# A helical minibinder against ribosomal protein uS7c

The starting design is an acidic, 70-residue minibinder that lays its second and third helices against a largely basic face of small ribosomal subunit protein uS7c from Porphyra purpurea.

Target sequence: MSRRNTAKKRFASPDPLYKSRLVSMLTVRILKSGKKTLAQRIIYQALDIVKERTETDPLNVLEKAIRNITPLVEVKARRVGGSTYQVPIEVRAYRGTNLALRWITRFSRERSGKSMSMKLANEIMDAANETGNSIRKREETHRMAEANKAFAHYRY

Starting design: DDENYELVIEFALDILEEVDFNDEDVLDTVEDLVFDFINELEEKEGKEILTEDELVQILLEIAKIIEENQ

Backbone model:
């Protein structure tokens, strides 16, 4: 039996409750000290809070939040002719989703409040409504790319 | 395809031998280094070298290794 079958099981096994790749990737970022069950509980509790407050499918709210946070462009430092430039590049889906999940997790932790579940729920709902610190980070990323648009020809 | 996947995984493993696993930013740091490596390979090849599913799997493997070493 090949090692790739074992890897495929992880690769193809979305979150058991919501069957969502986003929830699996979010679990990885919430995870502390190998406690996957605790991370999943935090996320499920956050999604329950979202469901109660929005009266809609919380997975749809999370997907909208991540879509809203995901940047379309960013700058990358590139060396050309001995000088370093901040060059705007288009963001691929995996990179953009990864950045969005990084930001939503970070800014959830930075919110005031007692429970991570409540902080995460609030950040998800704010981002779905195009507000909050995760959205401000996306906007800042886009402003940086726009400010450096004169260097876009250096990406090729 | 399998060659590119293994190449990126080996790069990530080399990085992981040198990181502080207790650094709260270690996952972000490794992800950014791997992203830069993939971009350099794609510039050289002139095309995307891995599928989105393969890229997600690589990130999940990195996270697992970090978790196992904390």
């Amino acid at each position: 039996m090949s090692r790739r079958n074992t890897a495929k099981k992880r690769f193809a096994s979305p979150d058991p409750l919501y069957k969502s790749r986003l929830v699996s990737m979010l679990t990885v970022r919430i995870l502390k000290s190998g406690k996957k069950t605790l991370a999943q509980r935090i996320i499920y509790q956050a999604l329950d809070i979202v469901k109660e407050r929005t009266e809609t499918d919380p997975l749809n709210v999370l997907e909208k939040a991540i879509r809203n946070i995901t940047p379309l462009v960013e700058v990358k430092a590139r060396r050309v002719g001995g000088s370093t430039y901040q060059v705007p590049i288009e963001v691929r889906a995996y990179r953009g989703t990864n950045l969005a999940l990084r930001w939503i997790t970070r800014f959830s932790r930075e919110r005031s409040g007692k429970s991570m579940s409540m902080k995460l729920a609030n950040e998800i709902m704010d981002a779905a409504n195009e507000t909050g610190n995760s959205i401000r980070k996306r906007e800042e990323t886009h402003r940086m790319a726009e400010a450096n648009k004169a260097f876009a020809h250096y990406r090729y | 395809d399998d060659e590119n996947y293994e190449l990126v995984i080996e790069f990530a493993l080399d990085i992981l031998e040198e990181v502080d696993f207790n650094d709260e930013d270690v996952l972000d740091t490794v992800e950014d280094l791997v992203f830069d490596f993939i971009n350099e390979l794609e510039e050289k090849e002139g095309k995307e070298i891995l599928t989105e599913d393969e890229l997600v799997q690589i990130l999940l493997e990195i996270a697992k290794i970090i978790e196992e070493n904390q």

Helix 2 pairs its carboxylates with target R29, K76, R78, R92, R95 and R102, and the following loop holds R92. Helix 3 brings hydrophobic side chains to target M25, V28 and Y94. All structures and outcomes here are a model's predictions, plausible but unverified by experiment. Each mutant is built on, and compared with, the best so far: the working design.

## D2Q, D28E and A63F

D2 in helix 1 has no steady partner, D28 in helix 2 bridges target R29 and R102, and A63 in helix 3 touches target V28. Compared with the working design, this mutant is predicted to bind more loosely.

Q2 hydrogen-bonds to the backbone of target A7, and F63 reaches target R29, but E28 loses both salt bridges. The longer acid may be misplaced, though the substitutions cannot be judged separately. None is kept.

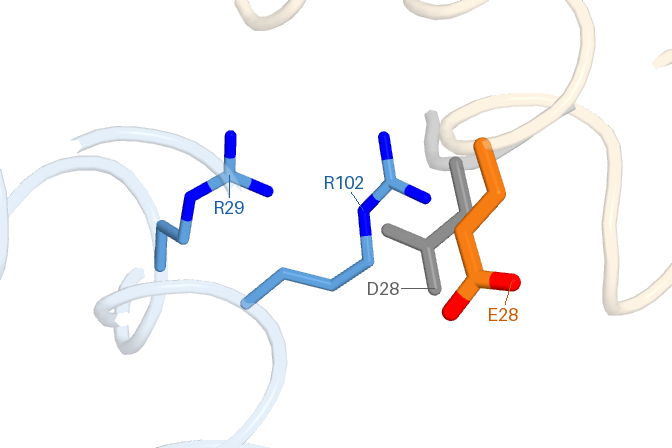
D28E, with the old side chain in gray, the new one in orange, and target R29 and R102 in blue. In every panel, a dashed line is a polar contact in that particular model; the discussion ignores those that don't recur across predictions.

## D2W, F35Y and E48R

D2 is free, F35 in helix 2 rests against target R95, and loop residue E48 pairs with target R92. With these substitutions, the binder is expected to bind far less readily.

No reliable placement emerges, so the new contacts are unknown. Repulsion between R48 and target R92 is one plausible cause. The set is dropped.

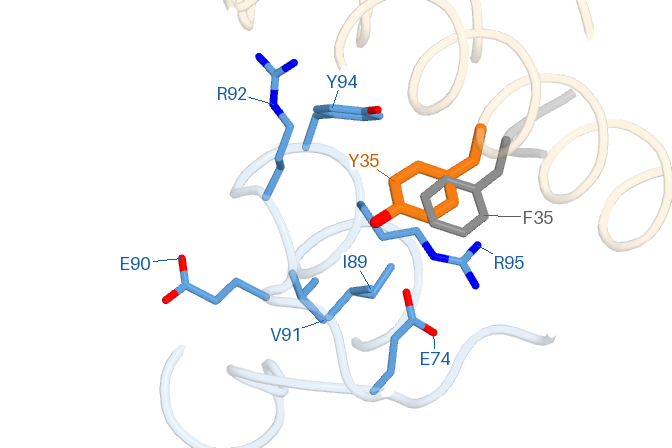
F35Y beside target E74, R92, Y94 and R95.

## D28Y and F35Q

D28 engages target R29 and R102, while F35 covers target R95. Introducing this pair sharply decreases predicted affinity.

The binding mode is again uncertain. Losing a charge and an aromatic surface together probably undermines helix 2, and the starting design stays.

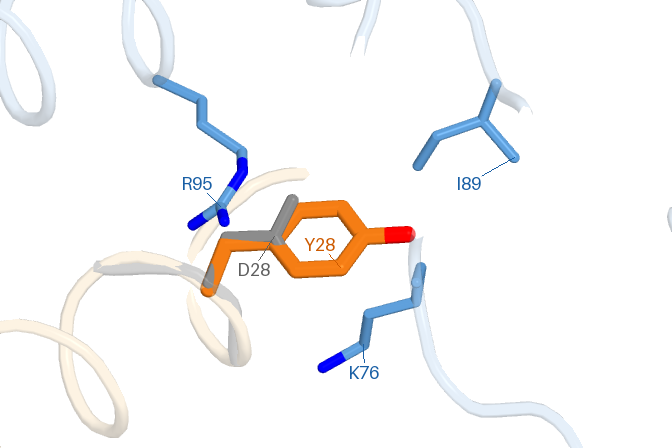
D28Y near target K76, I89 and R95, with the old binder overlaid on the new pose.

## E48D and L59V

E48 pairs with target R92, and L59 in helix 3 touches target N98. When both are shortened, modelled binding should persist about unchanged.

D48 retains the salt bridge and V59 meets target Y94 instead, suggesting some latitude in length. Neither is carried forward.

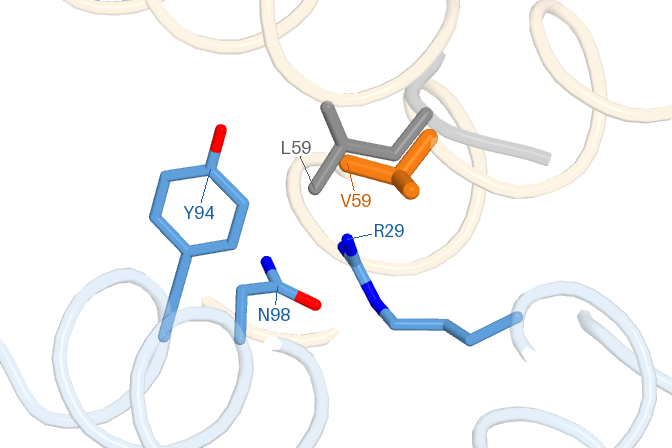
L59V among target R29, Y94 and N98.

## E45Q and L55Y

E45 in helix 2 makes no lasting contact, while L55 in helix 3 leans on target Y94. With this pair, the complex is predicted to stay about as stable as before.

Q45 remains free. Y55 keeps the Y94 contact and hydrogen-bonds to target N98, a bond that may only repay the cost of displacing water. Neither is kept.

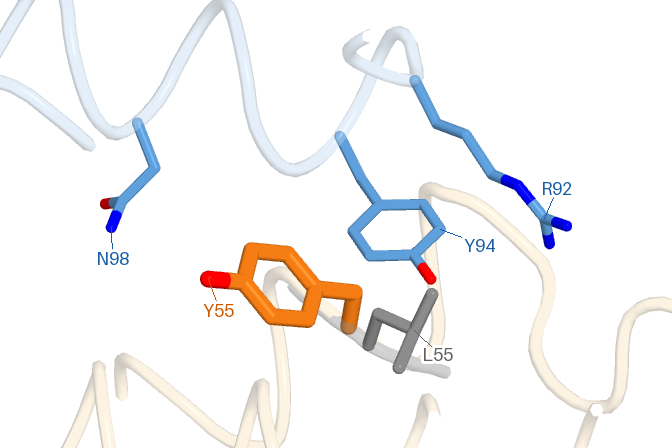
L55Y beside target R92, Y94 and N98.

## N39Y and V56F

N39 in helix 2 touches target K76, and V56 in helix 3 sits against target R21 and M25. Here the prediction is that the mutant binds better.

Y39 lies against target R92, while F56 adds target S24 to the valine's contacts. The rings probably cover more surface, though either could supply the gain. Both enter the working design.

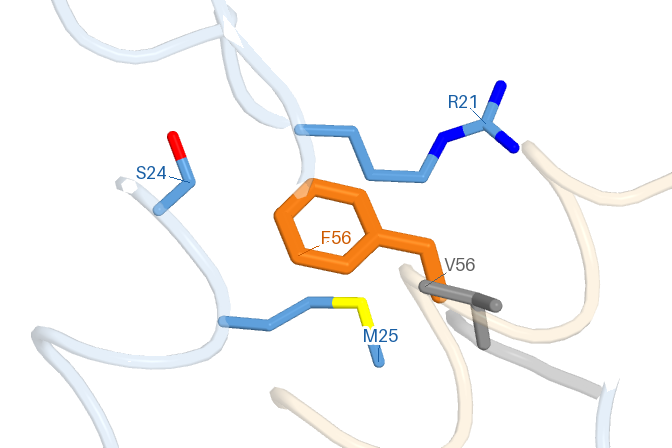
V56F with target R21, S24 and M25.

## F35Y

F35 now nestles against target Y94, R95 and N98. Relative to the working design, F35Y produces tighter predicted binding.

The ring still touches Y94 and R95, and a new hydrogen bond to target E74 likely explains the gain. F35Y is kept. Its earlier showing presumably reflected the accompanying substitutions or the different background.

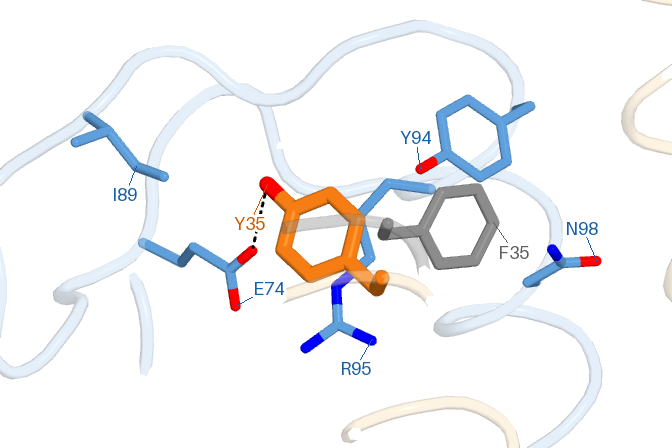
F35Y with target E74, Y94, R95 and N98.

## L27F

L27 in helix 2 only grazes target V28 and R29. Carrying L27F, the binder is expected to bind much as before.

The ring meets both residues more fully, but binder E31 loses its hold on target N98, so the effects may cancel. Leucine stays.

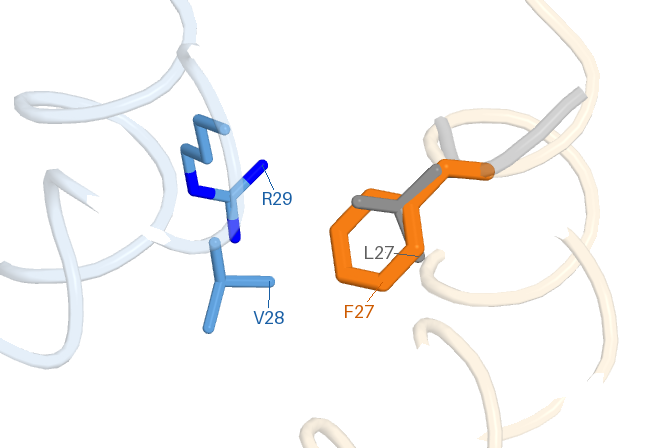
L27F next to target V28 and R29.

## D2E and Q57D

D2 now pairs with target K9, and Q57 in helix 3 touches target R10. Introducing these substitutions leaves computed affinity essentially unchanged.

E2 and D57 touch the same respective partners without forming salt bridges, which may be why the added charge buys nothing. Neither is retained.

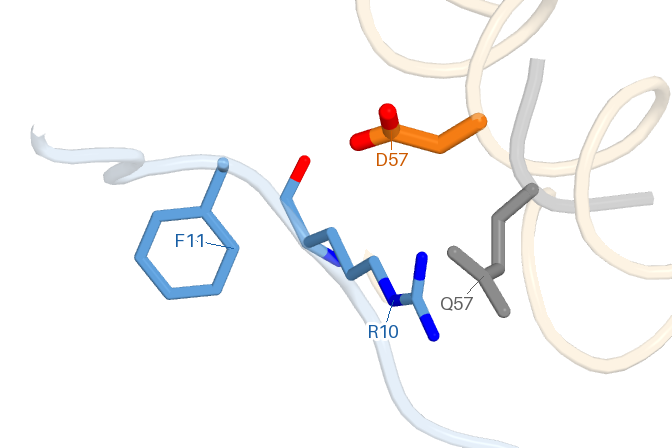
Q57D beside target R10 and F11.

## E6I

E6 in helix 1 just brushes target A7. When E6I is applied, predicted binding holds roughly steady.

I6 merely skims target T6, so this position seems peripheral. The working design is unchanged.

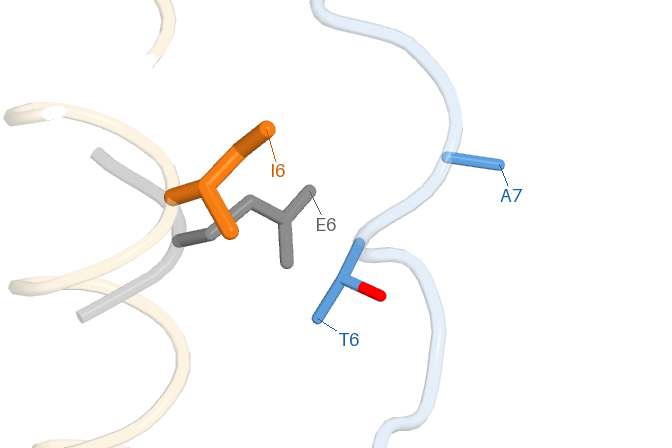
E6I near target T6 and A7.

## I38V, E42D and E48D

In helix 2, I38 lightly touches target Y94, while E42 shares target R92 with the loop's E48. Owing to these substitutions, the modelled complex strengthens slightly.

Both aspartates keep their salt bridges, and V38 remains marginal. The binder shifts, bringing its E52 against target R92 and into a hydrogen bond with the backbone of target A93. Shorter side chains may jointly allow closer seating. All three are carried forward.

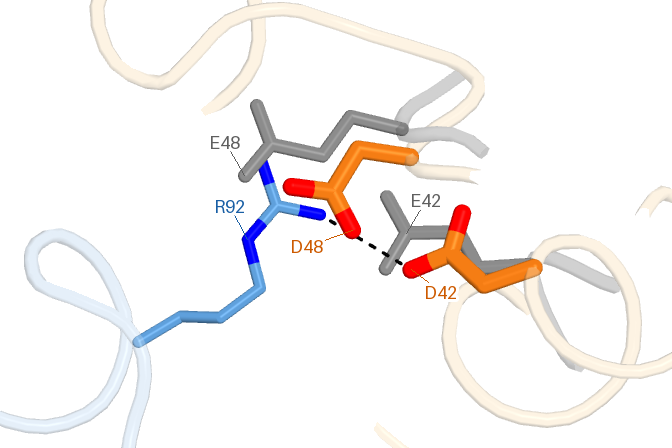
E48D and E42D around target R92.

## F56Y

F56 now sits among target Y18, R21, Y94 and T97. The computed verdict on this mutant is that it probably binds worse.

Y56 hydrogen-bonds to target T97, but binder D53 loses its salt bridge to target R21, and binder E52 its bond to target A93. Accommodating the hydroxyl may cost more than it returns. Phenylalanine stays.

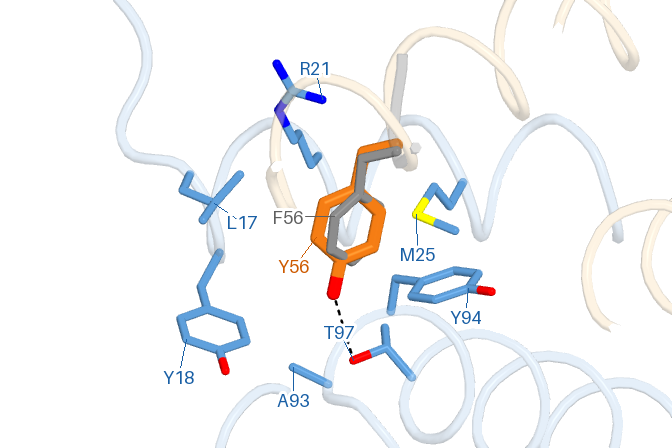
F56Y among target Y18, R21, M25, Y94 and T97.

## Y35W

Y35 hydrogen-bonds to target E74 and rests on target R95. Against the working design, Y35W gives looser predicted binding.

W35 contacts target R92 and R95, but the E74 bond disappears and the binder shifts, parting its L59 from target Y94. The site seems to prefer tyrosine's hydroxyl to extra bulk, and tyrosine remains.

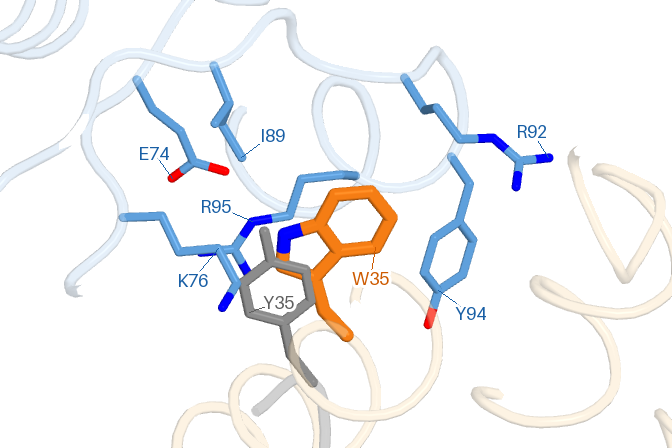
Y35W beside target E74, R92 and R95.

## D32W and E43W

In helix 2, D32 bridges target R95 and R102, and E43 pairs with target R78. Bearing both tryptophans, the binder is predicted to engage far less readily.

No trustworthy arrangement emerges. Bulky neutral rings presumably forfeit the charge pairing and crowd the interface. Both are discarded.

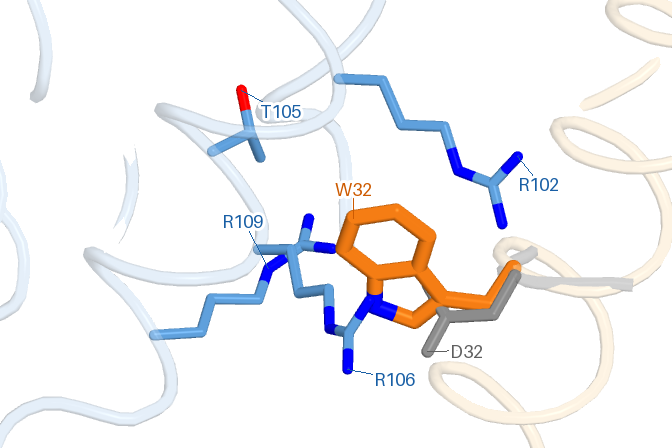
D32W near target R102, T105, R106 and R109, with the old binder superimposed on the new pose.

## Y35F, Y39N and F56V

Y35 contacts target E74 and R95, Y39 now spans target K76, R78 and I89, and F56 meets target Y18, R21, Y94 and T97. Restoring the starting residues decreases predicted affinity.

F35 touches target K76, I89 and R95 but cannot hydrogen-bond to E74. N39 keeps only target K76, and V56 reaches only target R21 and M25. This supports the joint value of the earlier substitutions, which stay.

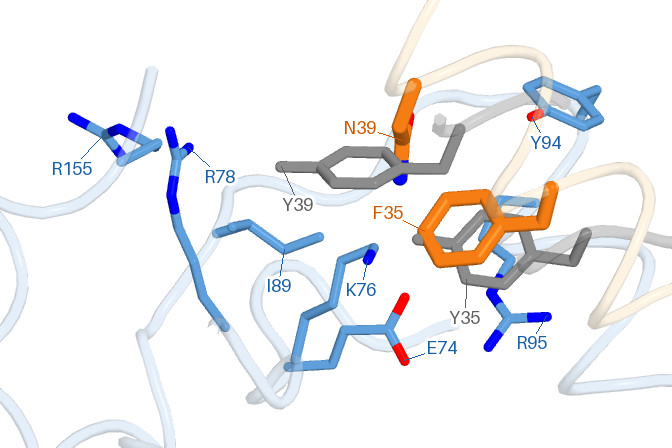
Y35F and Y39N with target E74, K76, R78, I89 and R95.

## E43Q, E52W and L60F

E43 pairs with target R78. In helix 3, E52 holds target R92 and the backbone of A93 and Y94, while L60 touches target S24 and M25. When all three are replaced, binding is expected to weaken.

Q43 makes only glancing contacts, W52 meets A93 and Y94 without hydrogen bonds, and F60 keeps leucine's partners. The binder shifts, and its Y35 loses the bond to target E74. Lost polar interactions are the likely cause, and the mutant is set aside.

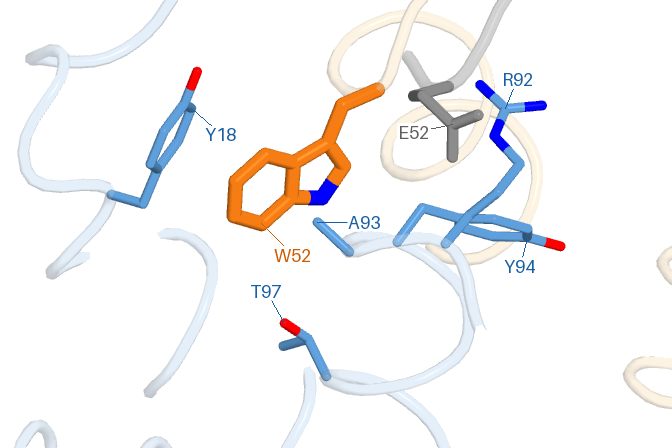
E52W beside target R92, A93 and Y94.

## The final design

The best design carries F35Y, I38V, N39Y, E42D, E48D and V56F. It is predicted to bind far better than the start, through a confidently modelled interface.

Final sequence: DDENYELVIEFALDILEEVDFNDEDVLDTVEDLVYDFVYELDEKEGKDILTEDELFQILLEIAKIIEENQ

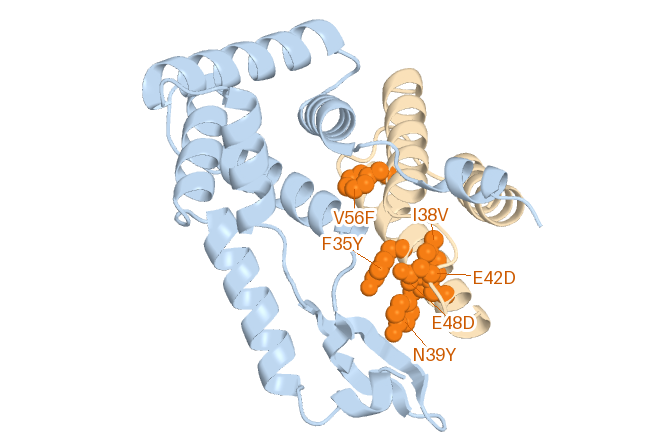
The final complex, with the target in pale blue, the binder in pale orange, and side chains that differ from the start as orange spheres.

## What this target wants

The predictions favor an acidic face along helix 2. Binder positions 28, 31 and 32 meet the arginines around target R102, while 36 and 43 meet target K76 and R78. Acids at 42, 48 and 52 surround target R92. Aspartate serves at 42 and 48, and glutamate at 52 also grips the target backbone.

Among these charges, the favored rings are tyrosine at 35 to reach target E74, tyrosine at 39 across target K76, R78 and I89, and phenylalanine at 56 amid target Y18, R21 and Y94. Aliphatic side chains at 55, 59, 60 and 63 complete the helix 3 surface.

The predictions argue against tryptophan at 35 and, less surely, tyrosine at 56. They also discourage replacing interface acids with bulky or positive residues, although those substitutions always came with others. Extra contact alone, as at 27 or 55, brings no clear predicted gain.